The target is a SnoaL-like domain-containing protein, and the sequence used here may be one domain of it. SnoaL-like domains typically fold into a curved sheet packed against helices. The binder is a nanobody, a single antibody domain that usually grips its target through three variable loops, CDR1, CDR2 and CDR3. Every structure and every effect on binding described here is computed from models, and none has been tested in the laboratory.

Target sequence: MSNNLDIIRSLYKAFAIGDIPAVLAVFSPDMHWTEAEGGPYGGVFIGPDAVLENVFMKLCGEWNGFAAVPREFVADGSTVVALGEYSGSYKATGKSFKAPFAHVWKFEDGKVVSFHQYTDTVVHQRPLQA

Starting binder sequence: QVQLVESGGGLVQPRGSLRLSCAASGFTLSISLMSWYRQAPGKEREMVSTIYSKGDITNYSDSVKGRFTISRDNAKNTVYLHMNSLKPEDTAVYYCNAYVGQRSPWGQGTQVTVSS

Structure prediction before any mutation:
Amino acid sequence: MSNNLDIIRSLYKAFAIGDIPAVLAVFSPDMHWTEAEGGPYGGVFIGPDAVLENVFMKLCGEWNGFAAVPREFVADGSTVVALGEYSGSYKATGKSFKAPFAHVWKFEDGKVVSFHQYTDTVVHQRPLQA
Amino acid sequence: QVQLVESGGGLVQPRGSLRLSCAASGFTLSISLMSWYRQAPGKEREMVSTIYSKGDITNYSDSVKGRFTISRDNAKNTVYLHMNSLKPEDTAVYYCNAYVGQRSPWGQGTQVTVSS
């Protein structure tokens, strides 16, 4: 069992309870975080501060009950893939969604150096419509 | 060299109220995330509440939602935890934590004791 898989399992537990400092602590300073292009927050964000401001705080601020729940993990070397389901309600419209995700985490020396989100961007975007 | 100083702990009756303060200094970065954690005897430290630096985004653990309120005074770089409807289960050492870039310093903690 790789140390990287244990880190990722703990990361999702921390995210679920809102322990954002614990999540950020495992990121390398220059890590690349990719949100799926067609999704609400599409783009590449460099480093923990950019991820906090452009992803985590937006999720917390704009959604009720936003959750990313992993159901299966595949780990090989420096790569961990988490497969799971998003859910939440968009505050501005009250509309809910559920979408499958695959998150690809890559590691160097026990730190996350990249994250890539794969998800159904149409489904994730749908609640934003008035 | 971020420093955190907690204050405001003490002994309080059940259903009473307290306000904790956490003064932070030594910022060199524009973005911070400030949090309260607590640790009861024999238990792991747990997150209580978190606030983003501008004070418009907050998060609470399920055990304190509706009873505790976190706030921030940006001019004083101080975070407050207003605790209402206190229960014996809230007895713990309360710590503040600041995430400032890649640094996450902890305070020394302040004891809150809710009499039974």

Residues are numbered sequentially along each chain, so binder numbers may differ from standard antibody numbering.

The modelled site lies mostly on two helical stretches of the target. One offers I20, P21 and L24; the other offers L52, M57 and C60. Loop residues G18, D19 and P29 sit at the edges. Much of this surface is hydrophobic, with an acidic spot at D19.

In the starting binder, L33 (CDR1) rests against target I20, P21 and L52. From CDR2, Y52 touches target M57, and I57 reaches M57, C60 and G61. From CDR3, Y99 meets target L24 and L52, while Q102 meets P29. Two framework residues also take part: Y37 hydrogen-bonds to target D19, and M47 lies against G18 and D19.

## Trial 1: L33->H and Y52->G

Replacing L33 in CDR1 with histidine and Y52 in CDR2 with glycine is predicted to be strongly deleterious, so the starting binder remains the parent sequence. Before the edits, L33 covers target I20, P21 and L52, and Y52 covers M57. Afterward, the model gives no reliable placement. A likely reason is the loss of hydrophobic surface, since histidine is more polar than leucine and glycine has no side chain, but the two edits cannot be separated.

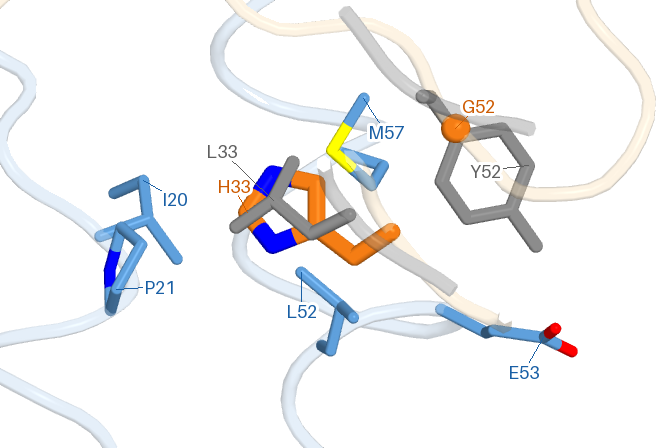
Close-up of L33->H and Y52->G near target residues I20, P21, L52, E53 and M57, with the old side chains gray, the new ones orange and the target's residues blue. These views use one predicted model apiece and draw its polar contacts as dashes; the text counts only contacts that most of the models share.

## Trial 2: S53->M

The edit S53->M, in CDR2, is expected to enhance affinity, and it is carried forward into the parent sequence. Neither the original serine nor the new methionine keeps a steady contact with the target. Methionine is larger and more hydrophobic, but the contacts do not explain the gain.

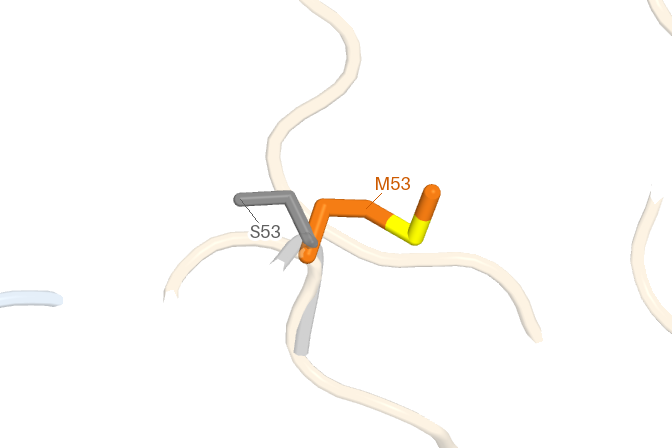
Close-up of S53->M in CDR2, with no target residue close enough to be drawn.

## Trial 3: Y99->R

Changing Y99 in CDR3 to arginine comes out ahead in the prediction, and the edit joins the parent sequence. The tyrosine touches target L24. The arginine keeps that contact, adds P48 and forms a salt bridge with D49. Pairing a positive side chain with an acidic target residue probably helps. Binder T50 also gains contact with target P21.

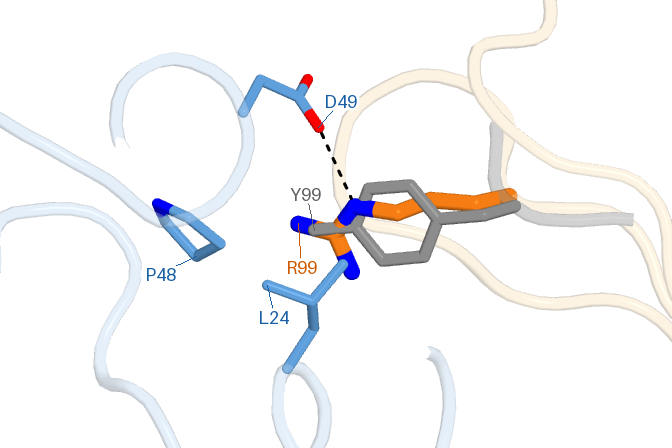
Close-up of Y99->R near target residues L24, P48 and D49.

## Trial 4: Y52->K and T58->V

With Y52->K and T58->V, both in CDR2, computed binding goes up, and both edits are kept in the parent sequence. K52 retains the tyrosine's contacts with target L52 and M57 and adds a salt bridge with E53. At position 58, threonine only grazes target C60, whereas valine lies against I20, L52 and M57. There are costs: binder K54 loses its own salt bridge with E53, L33 loses P21 and I57 loses M57. Added charge pairing and hydrophobic contact plausibly outweigh these losses, though this trial cannot apportion the gain.

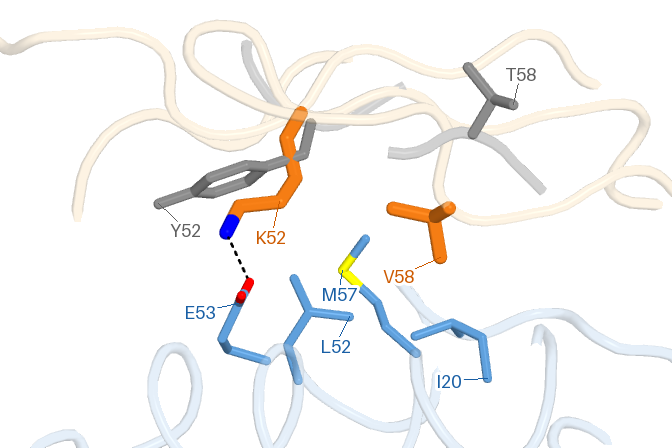
Close-up of Y52->K and T58->V near target residues I20, L52, E53 and M57, with the old binder laid onto the new pose.

## Trial 5: M34->I and I57->V

The pair M34->I in CDR1 and I57->V in CDR2 is predicted to strengthen binding, and both edits enter the parent sequence. Position 34 has no steady target contact before or after. Position 57 makes only a glancing contact with target M57 either way. The contacts therefore leave the improvement unexplained, and neither edit can be credited alone.

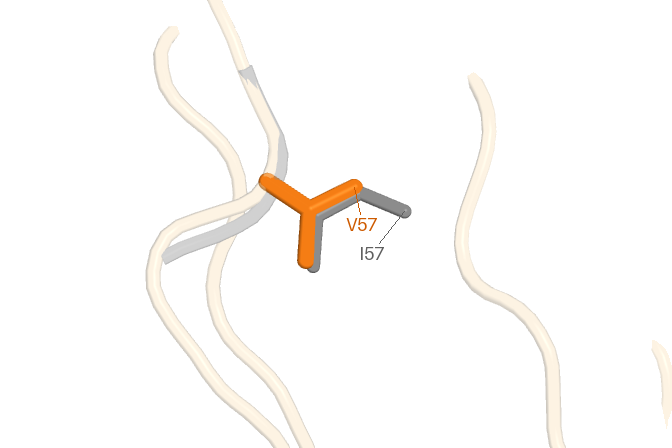
Close-up of I57->V in CDR2, with no target residue close enough to be drawn.

## Trial 6: K52->S

Shortening K52 to serine is expected to reduce affinity by a large margin, and the parent sequence stands. The lysine touches target L52 and M57 and pairs with E53; the serine only brushes M57. The small, uncharged side chain cannot replace that salt bridge, which probably matters here. Binder V58 also loses I20, L52 and M57, while L33 gains P21 and V57 gains M57 and C60.

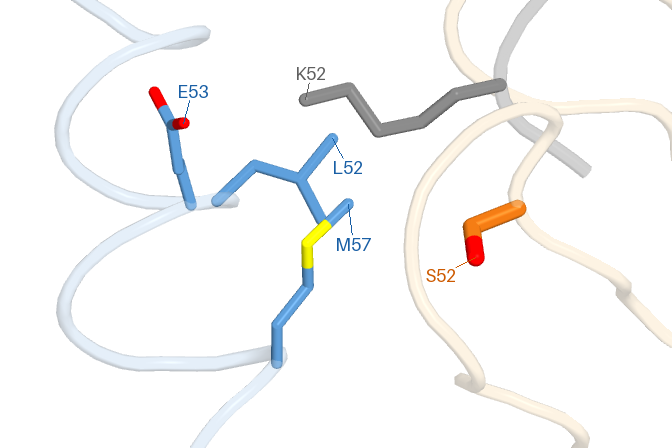
Close-up of K52->S near target residues L52, E53 and M57.

## Trial 7: V58->T

The single edit V58->T comes out far behind in the prediction, and the parent sequence is unchanged. V58 sits against target I20, L52 and M57, all hydrophobic. Threonine is similar in size but carries a polar hydroxyl, which may suit this greasy pocket poorly. The variant has no dependable modelled pose, so its new contacts cannot be read.

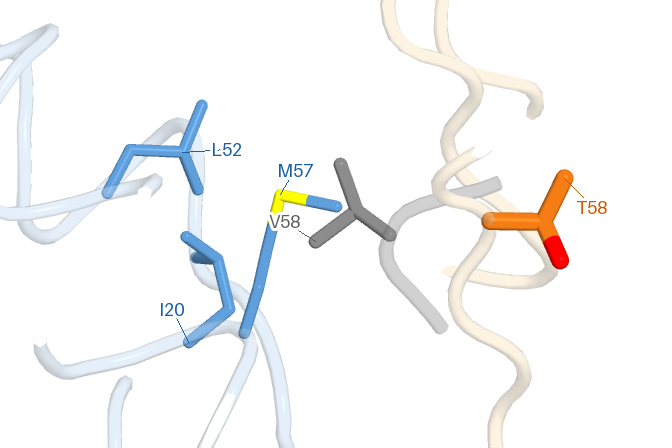
Close-up of V58->T near target residues I20, L52 and M57, with the variant laid onto the earlier design's pose.

## Trial 8: S35->G

Removing the side chain of S35 in CDR1 is predicted to weaken binding greatly, and the edit is not carried forward. The serine makes only marginal contact with target P21, and the glycine variant is not placed with confidence. So small a lost contact does not account for so large a drop.

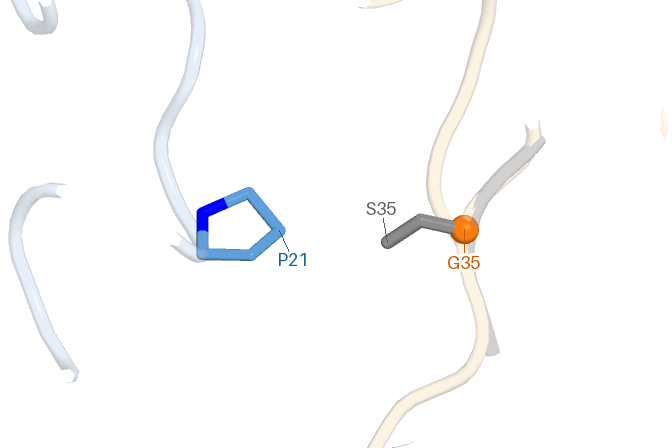
Close-up of S35->G near target residue P21, with the variant laid onto the earlier design's pose.

## Trial 9: S35->E and R99->Q

Together, S35->E and R99->Q are predicted to be highly deleterious, leaving the parent sequence as it is. S35 lies lightly against target P21. R99 now has only loose contact with L24, P48 and D49, without the clear salt bridge seen when it was introduced. The edits put a larger, negative side chain at 35 and remove the positive charge at 99. Either could hurt, but the pose is too uncertain to tell.

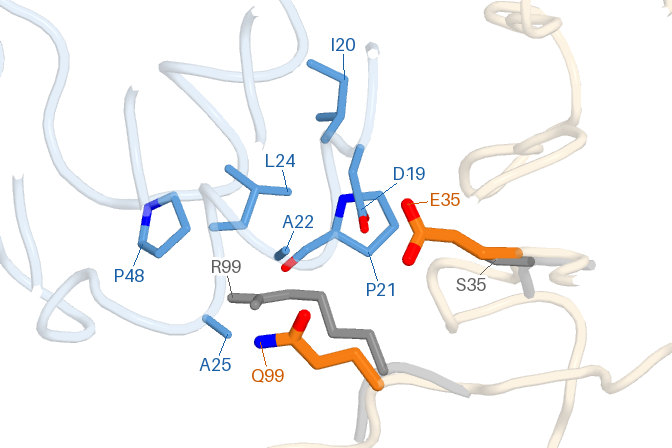
Close-up of S35->E and R99->Q near target residues D19, I20, P21, A22, L24, A25 and P48, with the variant laid onto the earlier design's pose.

## Trial 10: T50->A and R99->L

Computed binding goes down sharply with T50->A and R99->L, and neither is kept. A50 still touches target P21, as T50 does. L99 settles against L24 but gives up R99's loose contacts with P48 and D49. Binder L33 trades L52 for P21, and N59 loses C60. The missing positive charge near D49 may contribute, though the edits are not separated.

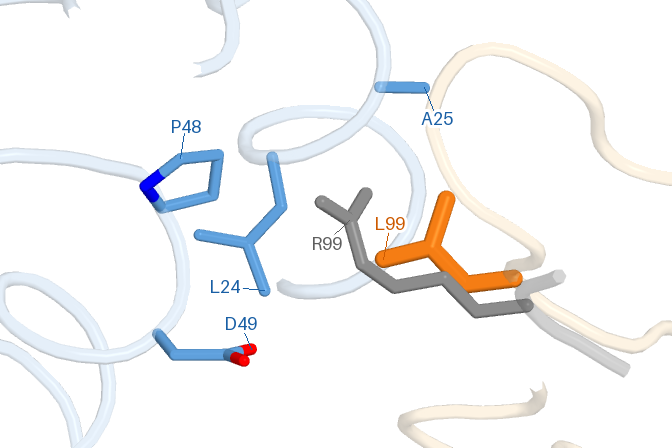
Close-up of R99->L near target residues L24, A25, P48 and D49.

## Trial 11: D56->I and R99->F

The combination of D56->I and R99->F is expected to reduce affinity substantially, so the parent sequence stays in place. Position 56, in CDR2, only skims target M57 before and after. F99 covers L24 and A25 but leaves P48 and D49. Binder R103 gains a salt bridge with D19 and L33 gains P21, while V58 loses L52 and Q102 loses P29. New aromatic contact evidently does not compensate for the combined changes.

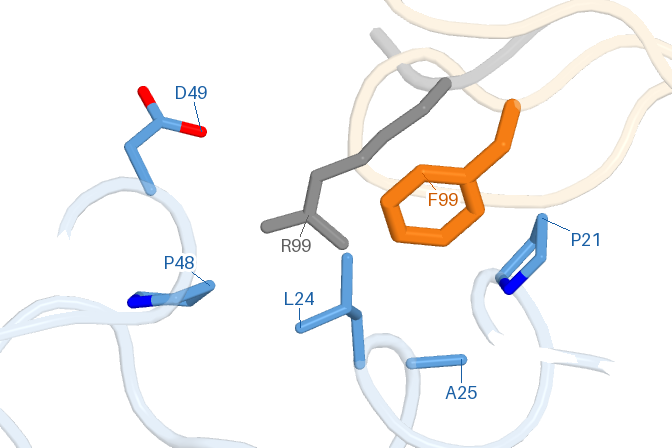
Close-up of R99->F near target residues P21, L24, A25, P48 and D49.

## Trial 12: R99->Y

On its own, R99->Y comes out behind in the prediction, and R99 remains in the parent sequence. Tyrosine makes firmer contact with target L24 and A25 but leaves P48 and D49. Binder R103 gains A22 and a salt bridge with D19; V58 loses I20 and Q102 loses P29. Loss of positive charge near D49 is a plausible reason, even though R99 touches that residue only lightly.

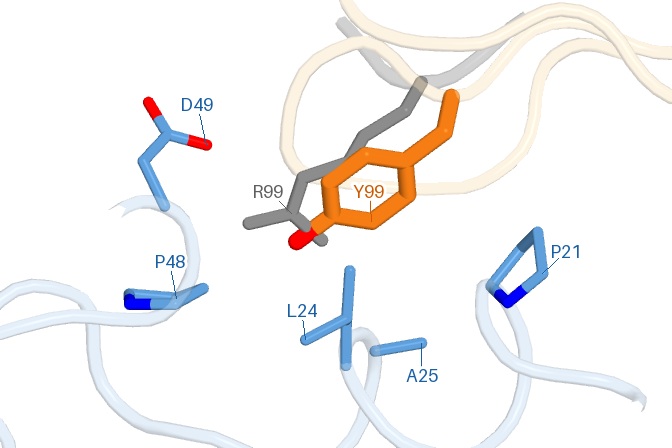
Close-up of R99->Y near target residues P21, L24, A25, P48 and D49.

## Trial 13: V58->G and R99->P

Making V58->G and R99->P together is predicted to weaken binding severely, and both are dropped. Glycine removes the side chain that meets target I20, L52 and M57, while proline removes the charge near D49. Lost hydrophobic contact at 58 is a likely factor, but the model offers no trustworthy pose and the trial does not divide the effect.

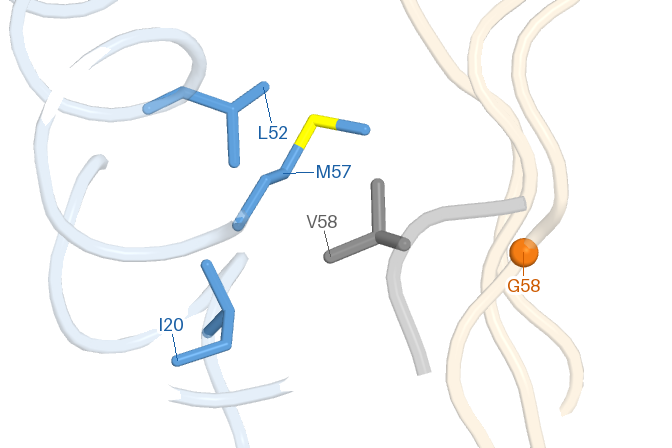
Close-up of V58->G near target residues I20, L52 and M57, with the variant laid onto the earlier design's pose.

## Trial 14: V58->T and R99->Y

This trial joins two edits already seen singly, V58->T and R99->Y, and is predicted to be strongly deleterious; the parent sequence holds. Both also lower predicted binding alone, so the direction is consistent. Again, a polar group replaces hydrophobic surface at 58 and the charge at 99 disappears. No contacts can be assigned confidently to the new side chains.

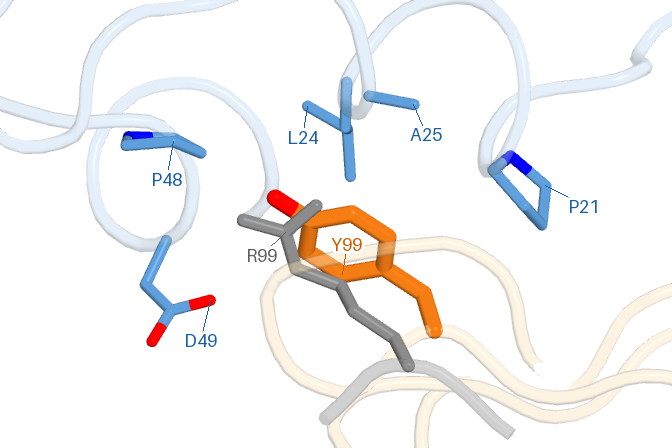
Close-up of R99->Y near target residues P21, L24, A25, P48 and D49.

## Trial 15: K52->R and R99->G

With K52->R and R99->G, computed binding falls by a large amount, and the parent sequence is retained. R52 preserves the lysine's contacts with target L52 and M57 and its salt bridge with E53. G99, by contrast, merely grazes P21. Binder N59 loses C60 and Q102 loses P29, though R103 gains a salt bridge with D19. The loss of side chain and charge at 99 may matter, but arginine at 52 is not cleared of blame.

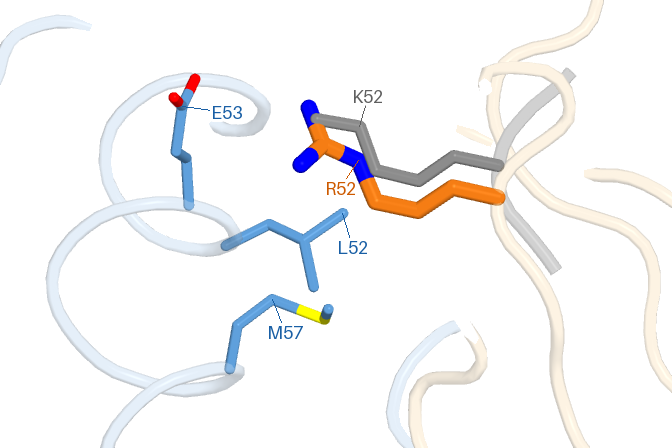
Close-up of K52->R near target residues L52, E53 and M57.

## Trial 16: L33->M and Q102->W

Edits L33->M in CDR1 and Q102->W in CDR3 are together expected to reduce affinity markedly, and neither is adopted. L33 sits against target L52, and Q102 against P29. Methionine remains hydrophobic, while tryptophan is much bulkier than glutamine and may fit poorly. With no confident placement, that remains a guess.

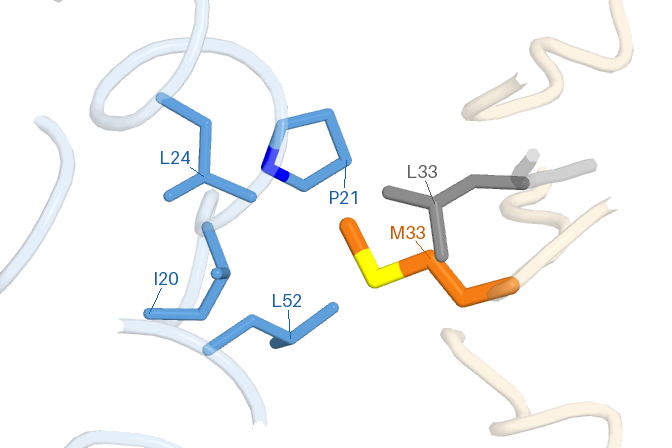
Close-up of L33->M near target residues I20, P21, L24 and L52.

## Trial 17: V57->L and N59->I

The CDR2 pair V57->L and N59->I is predicted to be deleterious, and the parent sequence is kept. L57 gains firm contact with target M57 and C60. I59 touches G18 and I20 but loses N59's side-chain hydrogen bond to the backbone of G18, along with contact to C60. V58 also loses I20, L52 and M57. Isoleucine cannot make that polar side-chain bond, which may contribute alongside the disruption at V58.

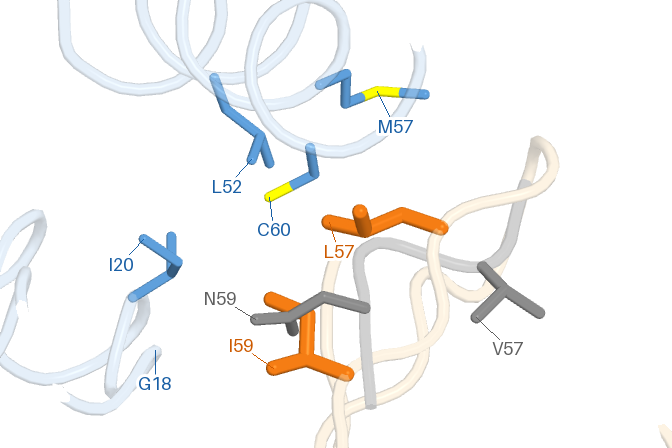
Close-up of V57->L and N59->I near target residues G18, I20, L52, M57 and C60.

The overall best is the parent sequence established in trial 5, carrying S53->M, Y99->R, Y52->K, T58->V, M34->I and I57->V. Its predicted binding is far stronger than that of the starting binder.

Final binder sequence: QVQLVESGGGLVQPRGSLRLSCAASGFTLSISLISWYRQAPGKEREMVSTIKMKGDVVNYSDSVKGRFTISRDNAKNTVYLHMNSLKPEDTAVYYCNARVGQRSPWGQGTQVTVSS

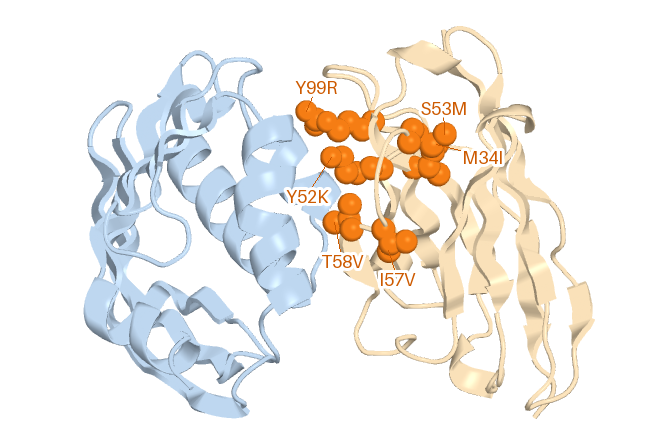
The whole final complex, with the target pale blue, the binder pale orange and the side chains that differ from the start shown as orange spheres.

## What this target wants from a binder

The predictions favor a compact hydrophobic side chain at binder position 58, facing target I20, L52 and M57. Valine serves well, and returning to threonine alone is costly. Position 52 favors a long, positive side chain that can lie along L52 and M57 and pair with E53. Serine fails there in isolation; arginine remains unresolved because it was tried only with another edit.

Position 99 favors arginine near P48 and D49. Tyrosine is worse in a direct swap, and every other replacement arrives with a second edit, so those results are only suggestive. Extra contact with L24 does not guarantee a gain.

Around this center, the model keeps L33 against L52, T50 against P21, Q102 against P29, and Y37 and M47 near D19. N59 adds a hydrogen bond to the backbone of G18, so a polar side chain able to make it seems sensible. These supporting roles come from modelled contacts, not isolated tests. S35 is best left alone, since even glycine is predicted to be costly, for reasons the contacts do not show. The gains involving positions 53, 34 and 57 are likewise unexplained.

What to avoid, then, is polarity or lost bulk at 58, loss of charge at 52 or 99, and the assumption that more contact at one position makes up for contacts lost elsewhere.